The target is a bacterial glyoxalase-like domain-containing protein.

Target sequence: MRFELDHLFVCTAPGAPEAEKLVEFGLHEGPPNRHPGQGTANRRFAFANAMIELLWVSDAHEAQSERARRTLLWERWSGREAEASPFGICLRPADSSSTEPPFPAWQYRPTYLPDPLLMYIGDAGIEEPMWVYLDFMRRSQS

Starting nanobody, numbered sequentially: QVQLQESGGGLVQPGGSLRLSCAASGTNLSINIVGWYRQAPGKERELVASIFDFPSVYYAESVEGRFTISRDNVKNTLYLQMNSLKPEDTAMYYCRDEDTGSWGQGTQVTVSS

Structure prediction before any mutation:
Amino acid sequence: MRFELDHLFVCTAPGAPEAEKLVEFGLHEGPPNRHPGQGTANRRFAFANAMIELLWVSDAHEAQSERARRTLLWERWSGREAEASPFGICLRPADSSSTEPPFPAWQYRPTYLPDPLLMYIGDAGIEEPMWVYLDFMRRSQS
Amino acid sequence: QVQLQESGGGLVQPGGSLRLSCAASGTNLSINIVGWYRQAPGKERELVASIFDFPSVYYAESVEGRFTISRDNVKNTLYLQMNSLKPEDTAMYYCRDEDTGSWGQGTQVTVSS
Repeated sequence: MRFELDHLFVCTAPGAPEAEKLVEFGLHEGPPNRHPGQGTANRRFAFANAMIELLWVSDAHEAQSERARRTLLWERWSGREAEASPFGICLRPADSSSTEPPFPAWQYRPTYLPDPLLMYIGDAGIEEPMWVYLDFMRRSQS
Repeated sequence: QVQLQESGGGLVQPGGSLRLSCAASGTNLSINIVGWYRQAPGKERELVASIFDFPSVYYAESVEGRFTISRDNVKNTLYLQMNSLKPEDTAMYYCRDEDTGSWGQGTQVTVSS
């Protein structure tokens, strides 16, 4: 496979109460993060070469802003217990070959990423997982 | 206030190695998006390597396989290990904290035979 998992996200209630179960399973919780301009925040659990992100909308106005609204993160998070899939799947290249995203996608430039980096966001509706491709990411070396 | 202090630059022969350091105060490099940029004479500043809040890292294509970015959370210090240096790597190197927009003063790397 030319692609590998960088991280998954799961939409949760604010503050991610689910994180306590992951700690009890023995997972190591890393530092939390915020996504300025996107209106989301997380709690994170790292594996060797992947991560689980527990994600929620922390600022509804930012999540519905012109820049962020096209991600449908507000709709996905809001509908997470009904019509929306609460999951996101974030892929990275498995090797150094230059690749386009493995799905139809649009380019998203969140304010928290340095230029010239961008994300590829899949065109699928909110009933499917959110597909993200991070063409600039590499597996951490030992 | 945020302060970033680079060190470790110098003159080195092609094929040599250098390790750059960026000591930080007033910010937490262990959780922020952080990176190294470089600017060669007459060129625009370019992103060289970044650490995100993910387990993965970014490297520019021109340095992949030769440079390694890392950080020491206890010392609040970002590193760039530069191996197999080439004349094209000659530049002023800066660290940046992307969350705060802060820059260091830069450290010169010169690769010359």

Every structure and binding effect here comes from computation, not experiment.

## Round 1

What happens if the binder's Ile31 in CDR1 goes to Leu and Phe52 in CDR2 to Tyr?

Result: The variant ranks worse, so the starting design remains the parent, the best so far. Ile31 rests against target Pro31, while Phe52 fills a hydrophobic patch of Leu113, Pro114, Leu117, Phe136 and Met137. A hydroxyl may suit that patch poorly, but the variant cannot be placed reliably.

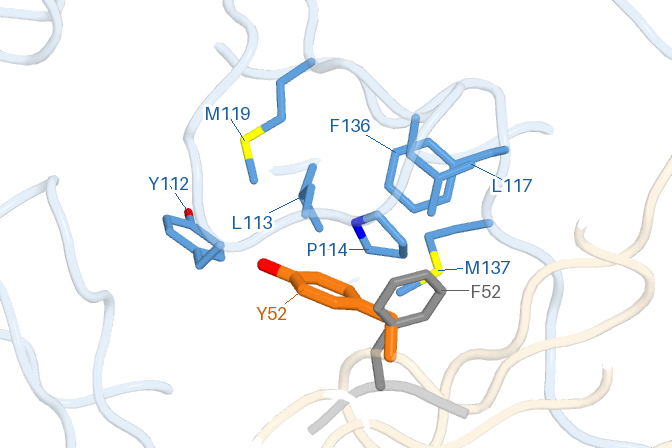
Phe52 to Tyr near target Leu113, Leu117 and Phe136, with the old side chain gray, the new orange and the target blue. These views use one predicted model apiece and draw its polar contacts as dashes; the description keeps to bonds found in a majority of the models.

## Round 2

What about Ile31 to Ser, with Pro55 to Ile in CDR2?

Result: Computed binding goes up, and this becomes the parent. Ser31 trades nonpolar contact for a hydrogen bond to the backbone of target Pro32. Ile55 keeps proline's contact with target Ala50 and Met51, drops Asn49, and bonds backbone to backbone with Ser140. The gain comes even though binder Asp53 loses its hydrogen bond to target Asn33 and now lies near the like-charged Asp6.

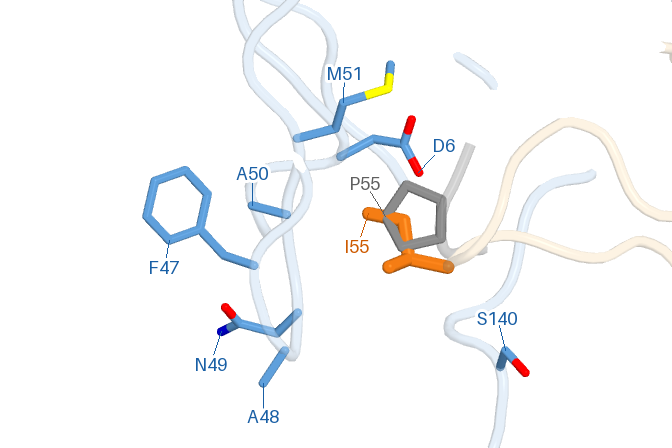
Pro55 to Ile beside target Ala50, Met51 and Ser140.

## Round 3

How do Ile33 to Leu in CDR1 and Val57 to Tyr in CDR2 fare?

Result: They underperform in silico. Ile33 lies against target Tyr112, which Leu only grazes. Tyr57 preserves the backbone bond to target Arg138 but loses valine's packing against it, and binder Phe52 slips off Pro114. Looser packing may explain the drop.

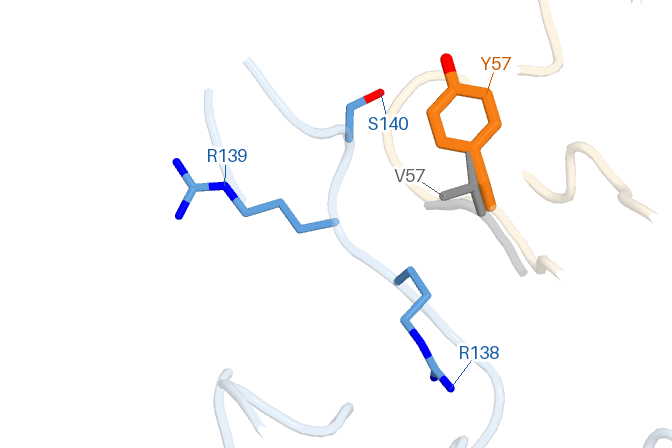
Val57 to Tyr beside target Arg138, Arg139 and Ser140.

## Round 4

Suppose Ile33 goes to Val and Phe52 to Tyr?

Result: This ranks far worse, with no dependable binding arrangement. Valine offers target Tyr112 less surface, and tyrosine again brings a hydroxyl to the hydrophobic patch. Both Tyr52 variants lose ground, which casts suspicion on it, though it never appears alone.

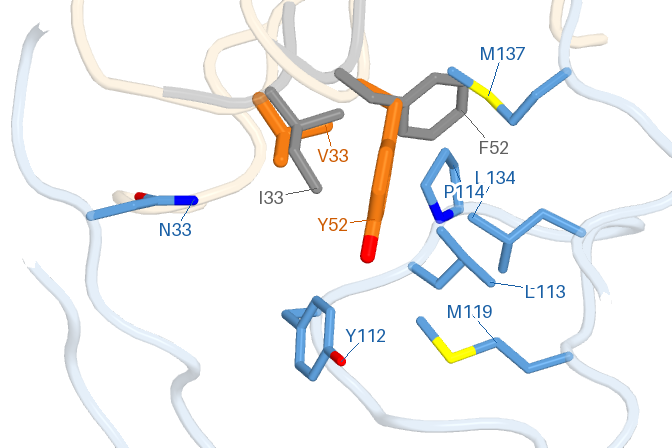
Phe52 to Tyr and Ile33 to Val near target Tyr112, Leu113 and Met137.

## Round 5

What follows from Ser31 to Leu, with Ser56 to His in CDR2?

Result: Computed binding falls sharply, and the complex is too uncertain to interpret. In the parent, Ser31 hydrogen-bonds to the target's Pro32 backbone, and Ser56 to Asp6 while touching Met137. Leucine cannot make such a bond, and histidine may be too bulky.

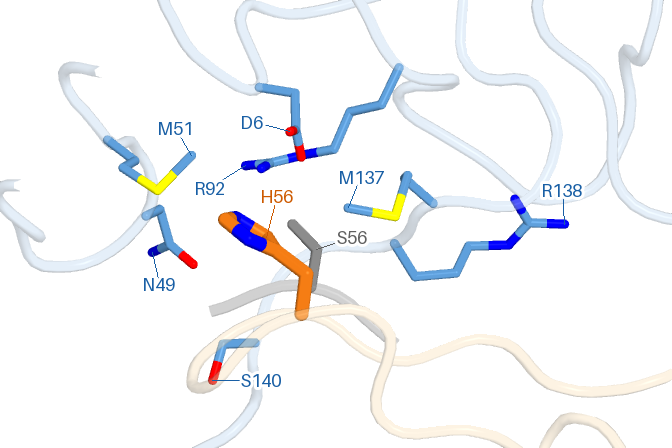
Ser56 to His near target Asp6, Arg92 and Met137.

## Round 6

Within CDR2, what do Asp53 to Asn and Phe54 to Glu do?

Result: The pair outperforms in silico and is carried forward. Asp53 sat near target Asp6, whereas neutral Asn53 lies against Met51. Phe54 touched target Gly30, Pro31, Arg44, Ala46 and Met51, of which Glu54 keeps only Ala46. Relief of charge repulsion plausibly outweighs the lost packing, and binder Ile33 also gains contact with Pro114.

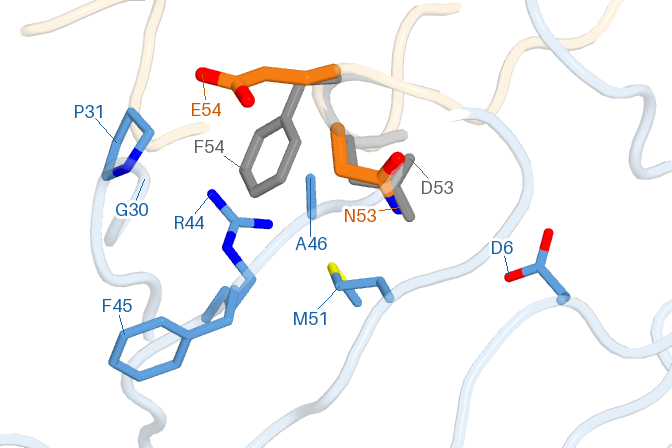
Asp53 to Asn and Phe54 to Glu near target Asp6, Ala46 and Met51.

## Round 7

What if Glu54 goes to Gly and Ser56 to Asp?

Result: This is expected to hurt badly. Gly54 gives up target Ala46. Asp56 gains a salt bridge with target Arg92, but replaces serine's hydrogen bond to Asp6 with a likely repulsion. The binder's Ser31 also loses its bond to Pro32, and Ile55 its contact with Met51.

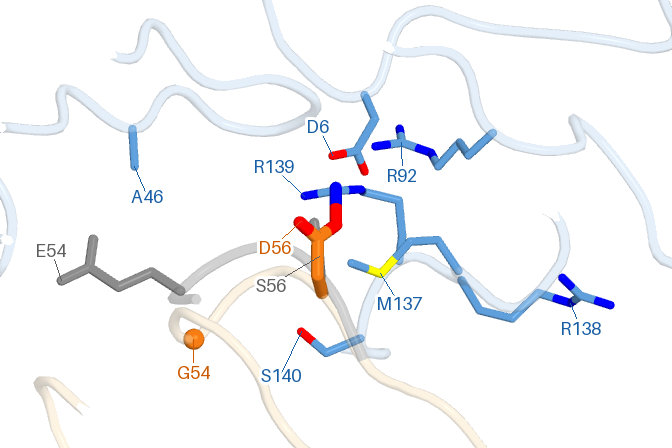
Ser56 to Asp and Glu54 to Gly near target Asp6, Ala46 and Arg92.

## Round 8

In CDR3, what comes of Asp99 to Ile and Gly101 to Lys?

Result: The variant ranks better and takes over as parent. Asp99 only skimmed the target, whereas Ile99 settles against Arg34 and Pro36. Gly101 had no lasting contact, but the long Lys101 reaches the backbone of target Thr111 with a hydrogen bond. Binder Ser31 adds a backbone bond to Arg44. Either mutation could be responsible.

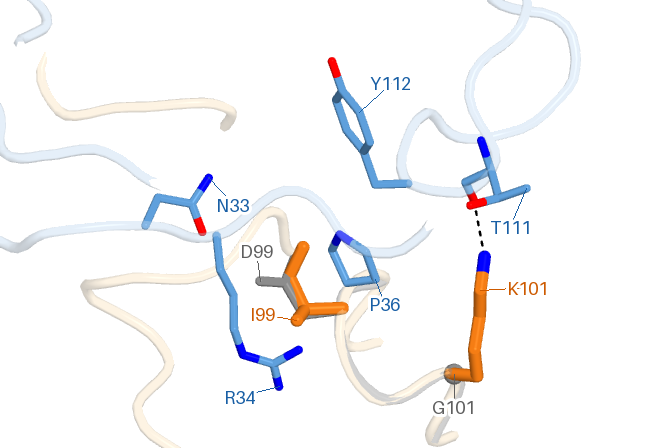
Asp99 to Ile and Gly101 to Lys near target Arg34, Pro36 and Thr111.

## Round 9

How about Ser30 to Asn in CDR1 and Tyr58 to Glu in CDR2?

Result: Computed binding drops steeply, leaving no trustworthy complex. Ser30 only brushes target Pro31 and Arg44, but Tyr58 covers Leu117 and Phe136. Swapping a ring for a charge on that hydrophobic surface seems the likelier cause.

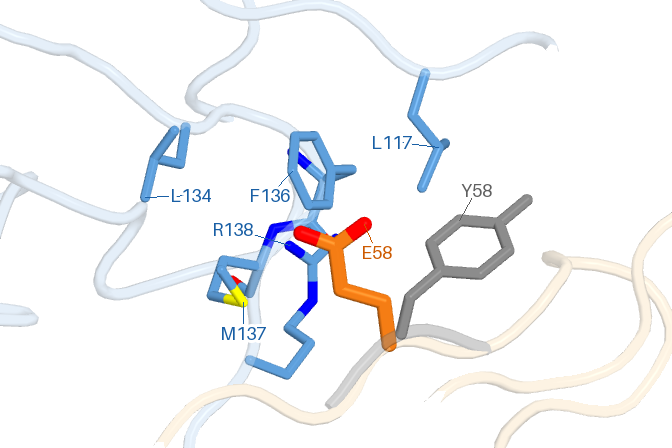
Tyr58 to Glu, overlaid on the parent's pose, near target Leu117 and Phe136.

## Round 10

What is the effect of Asn53 to Lys and, in CDR3, Glu98 to Arg?

Result: The design underperforms severely in silico, and its placement is unresolved. In the parent, Asn53 touches target Met51 and Glu98 touches Pro114. Long, positive side chains may fit these nonpolar contacts poorly.

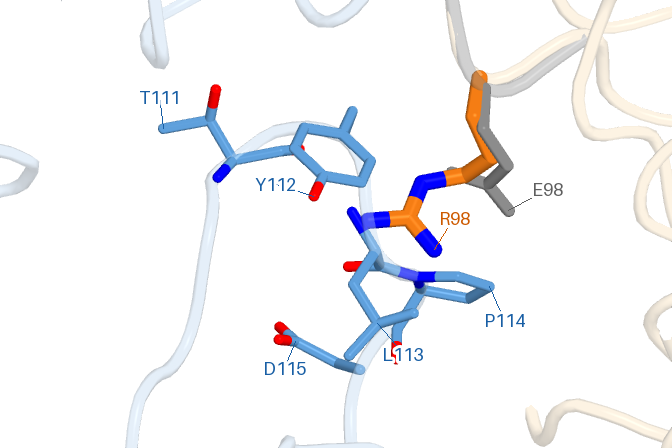
Glu98 to Arg, overlaid on the parent's pose, near target Pro114 and Asp115.

## Round 11

And Ser56 to Thr together with Glu98 to Arg?

Result: This ranks far worse, again without a reliable pose. Threonine retains a hydroxyl for target Asp6, though its methyl might crowd the site. Arg98, replacing the contact with target Pro114, is shared with the previous round, so threonine cannot be singled out.

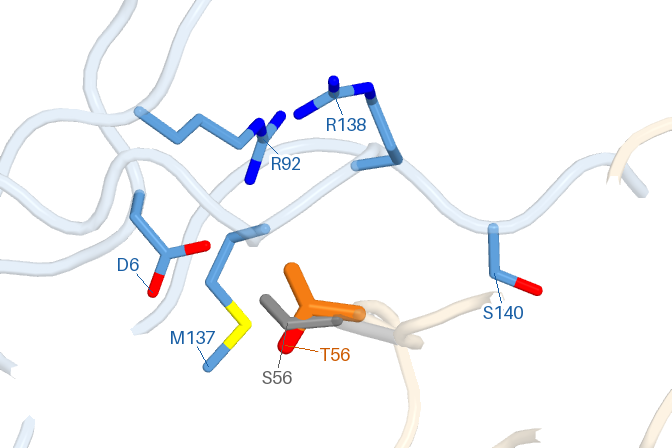
Ser56 to Thr near target Asp6 and Met137.

## Round 12

Where do Ser31 to Trp and Lys101 to Thr lead?

Result: Computed binding goes down. Trp31 leans on target Pro31 but forfeits the hydrogen bonds to Pro32 and Arg44. The shorter Thr101 loses the bond to target Thr111. Added bulk apparently does not repay these polar losses.

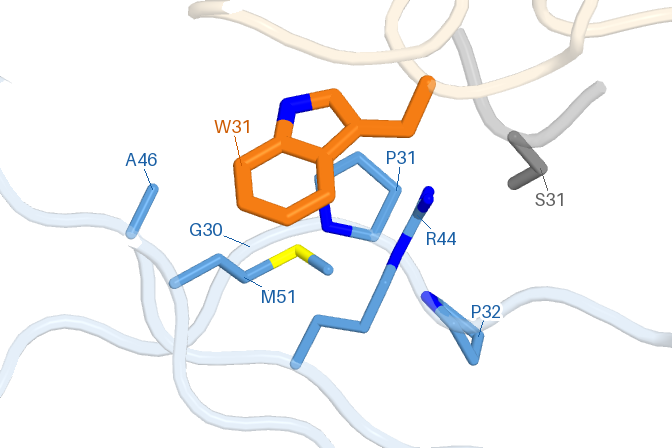
Ser31 to Trp near target Pro31, Pro32 and Arg44.

## Round 13

What do we get from Ser31 to Asn and Glu98 to Trp?

Result: The pair is expected to hurt. Although polar, Asn31 makes only glancing contact and loses serine's bonds to target Pro32 and Arg44, which may be the main cost. Trp98 still meets target Pro114, and the binder's framework Tyr37 gains a hydrogen bond to the Asp115 backbone.

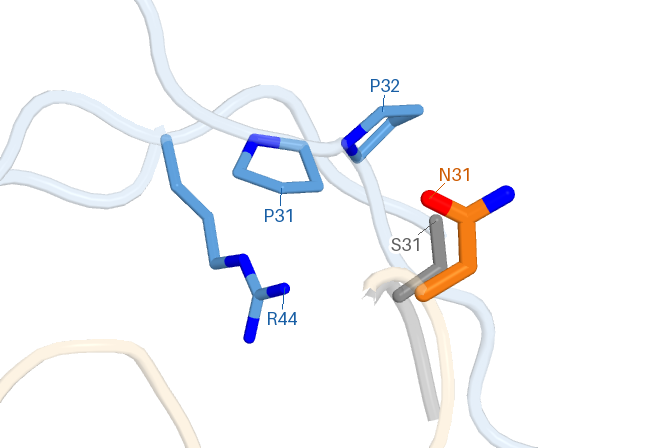
Ser31 to Asn near target Pro31, Pro32 and Arg44.

## Round 14

How does the binder respond to Asn53 to Asp and Ser56 to Arg?

Result: It ranks worse. Arg56 forms a salt bridge with target Asp6 and a hydrogen bond with His7, but approaches the like-charged Arg44. Binder positions 53 and 55 both lose their packing against target Met51. Repulsion and lost contact may outweigh the new bonds.

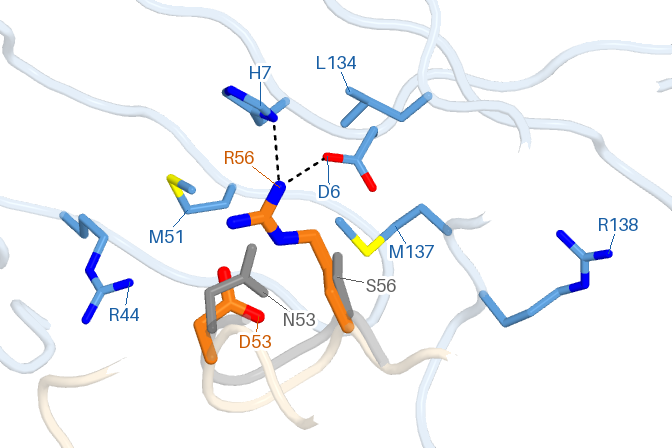
Ser56 to Arg and Asn53 to Asp near target Asp6, His7, Arg44 and Met51.

## Round 15

In CDR1, what happens with Asn32 to Thr and Ile33 to Phe?

Result: Computed binding rises, and both mutations are kept. Thr32, like the asparagine before it, only brushes target Asn33. Phe33 keeps target Tyr112, gives up Pro114 and reaches Asn33 and His35, so the broader ring probably drives the gain. The backbone bond to target Arg44 passes from binder Ser31 to Ser30.

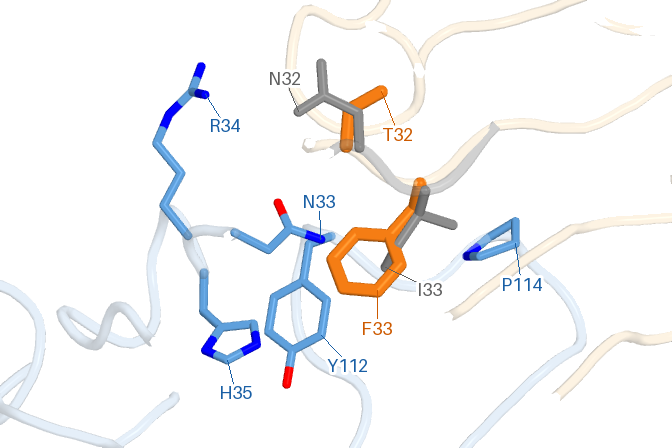
Ile33 to Phe and Asn32 to Thr near target Asn33, His35 and Tyr112.

## What the target wants

The best design combines the mutations of rounds 2, 6, 8 and 15. It ranks far better than the start, with a confidently predicted interface.

Final sequence: QVQLQESGGGLVQPGGSLRLSCAASGTNLSSTFVGWYRQAPGKERELVASIFNEISVYYAESVEGRFTISRDNVKNTLYLQMNSLKPEDTAMYYCRDEITKSWGQGTQVTVSS

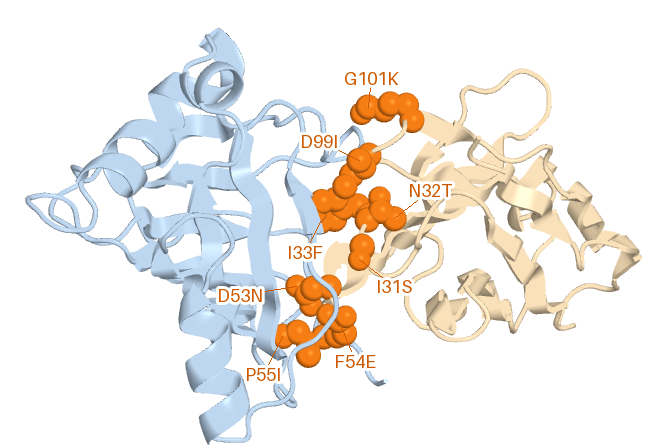
The final complex, target pale blue and binder pale orange, with side chains that differ from the start as orange spheres.

The predictions favor a hydrophobic center, with binder Phe52, Tyr58 and framework Leu47 covering the target surface around Leu117. Nonpolar side chains extend it: Phe33 against target His35 and Tyr112, Ile55 against Ala50 and Met51, and Ile99 against Arg34 and Pro36.

Around these, they favor well-placed polar groups: small serines at binder positions 31 and 56 for the target's Pro32 backbone and Asp6, neutral Asn53, and Lys101 reaching Thr111. Target Arg138 takes a backbone bond from binder Val57 and a salt bridge from framework Glu64.

They disfavor acidic side chains near target Asp6, larger residues at binder positions 31 and 56, Tyr at 52, Glu at 58 and Arg at 98. Because every mutation came paired with another, each of these preferences remains an inference.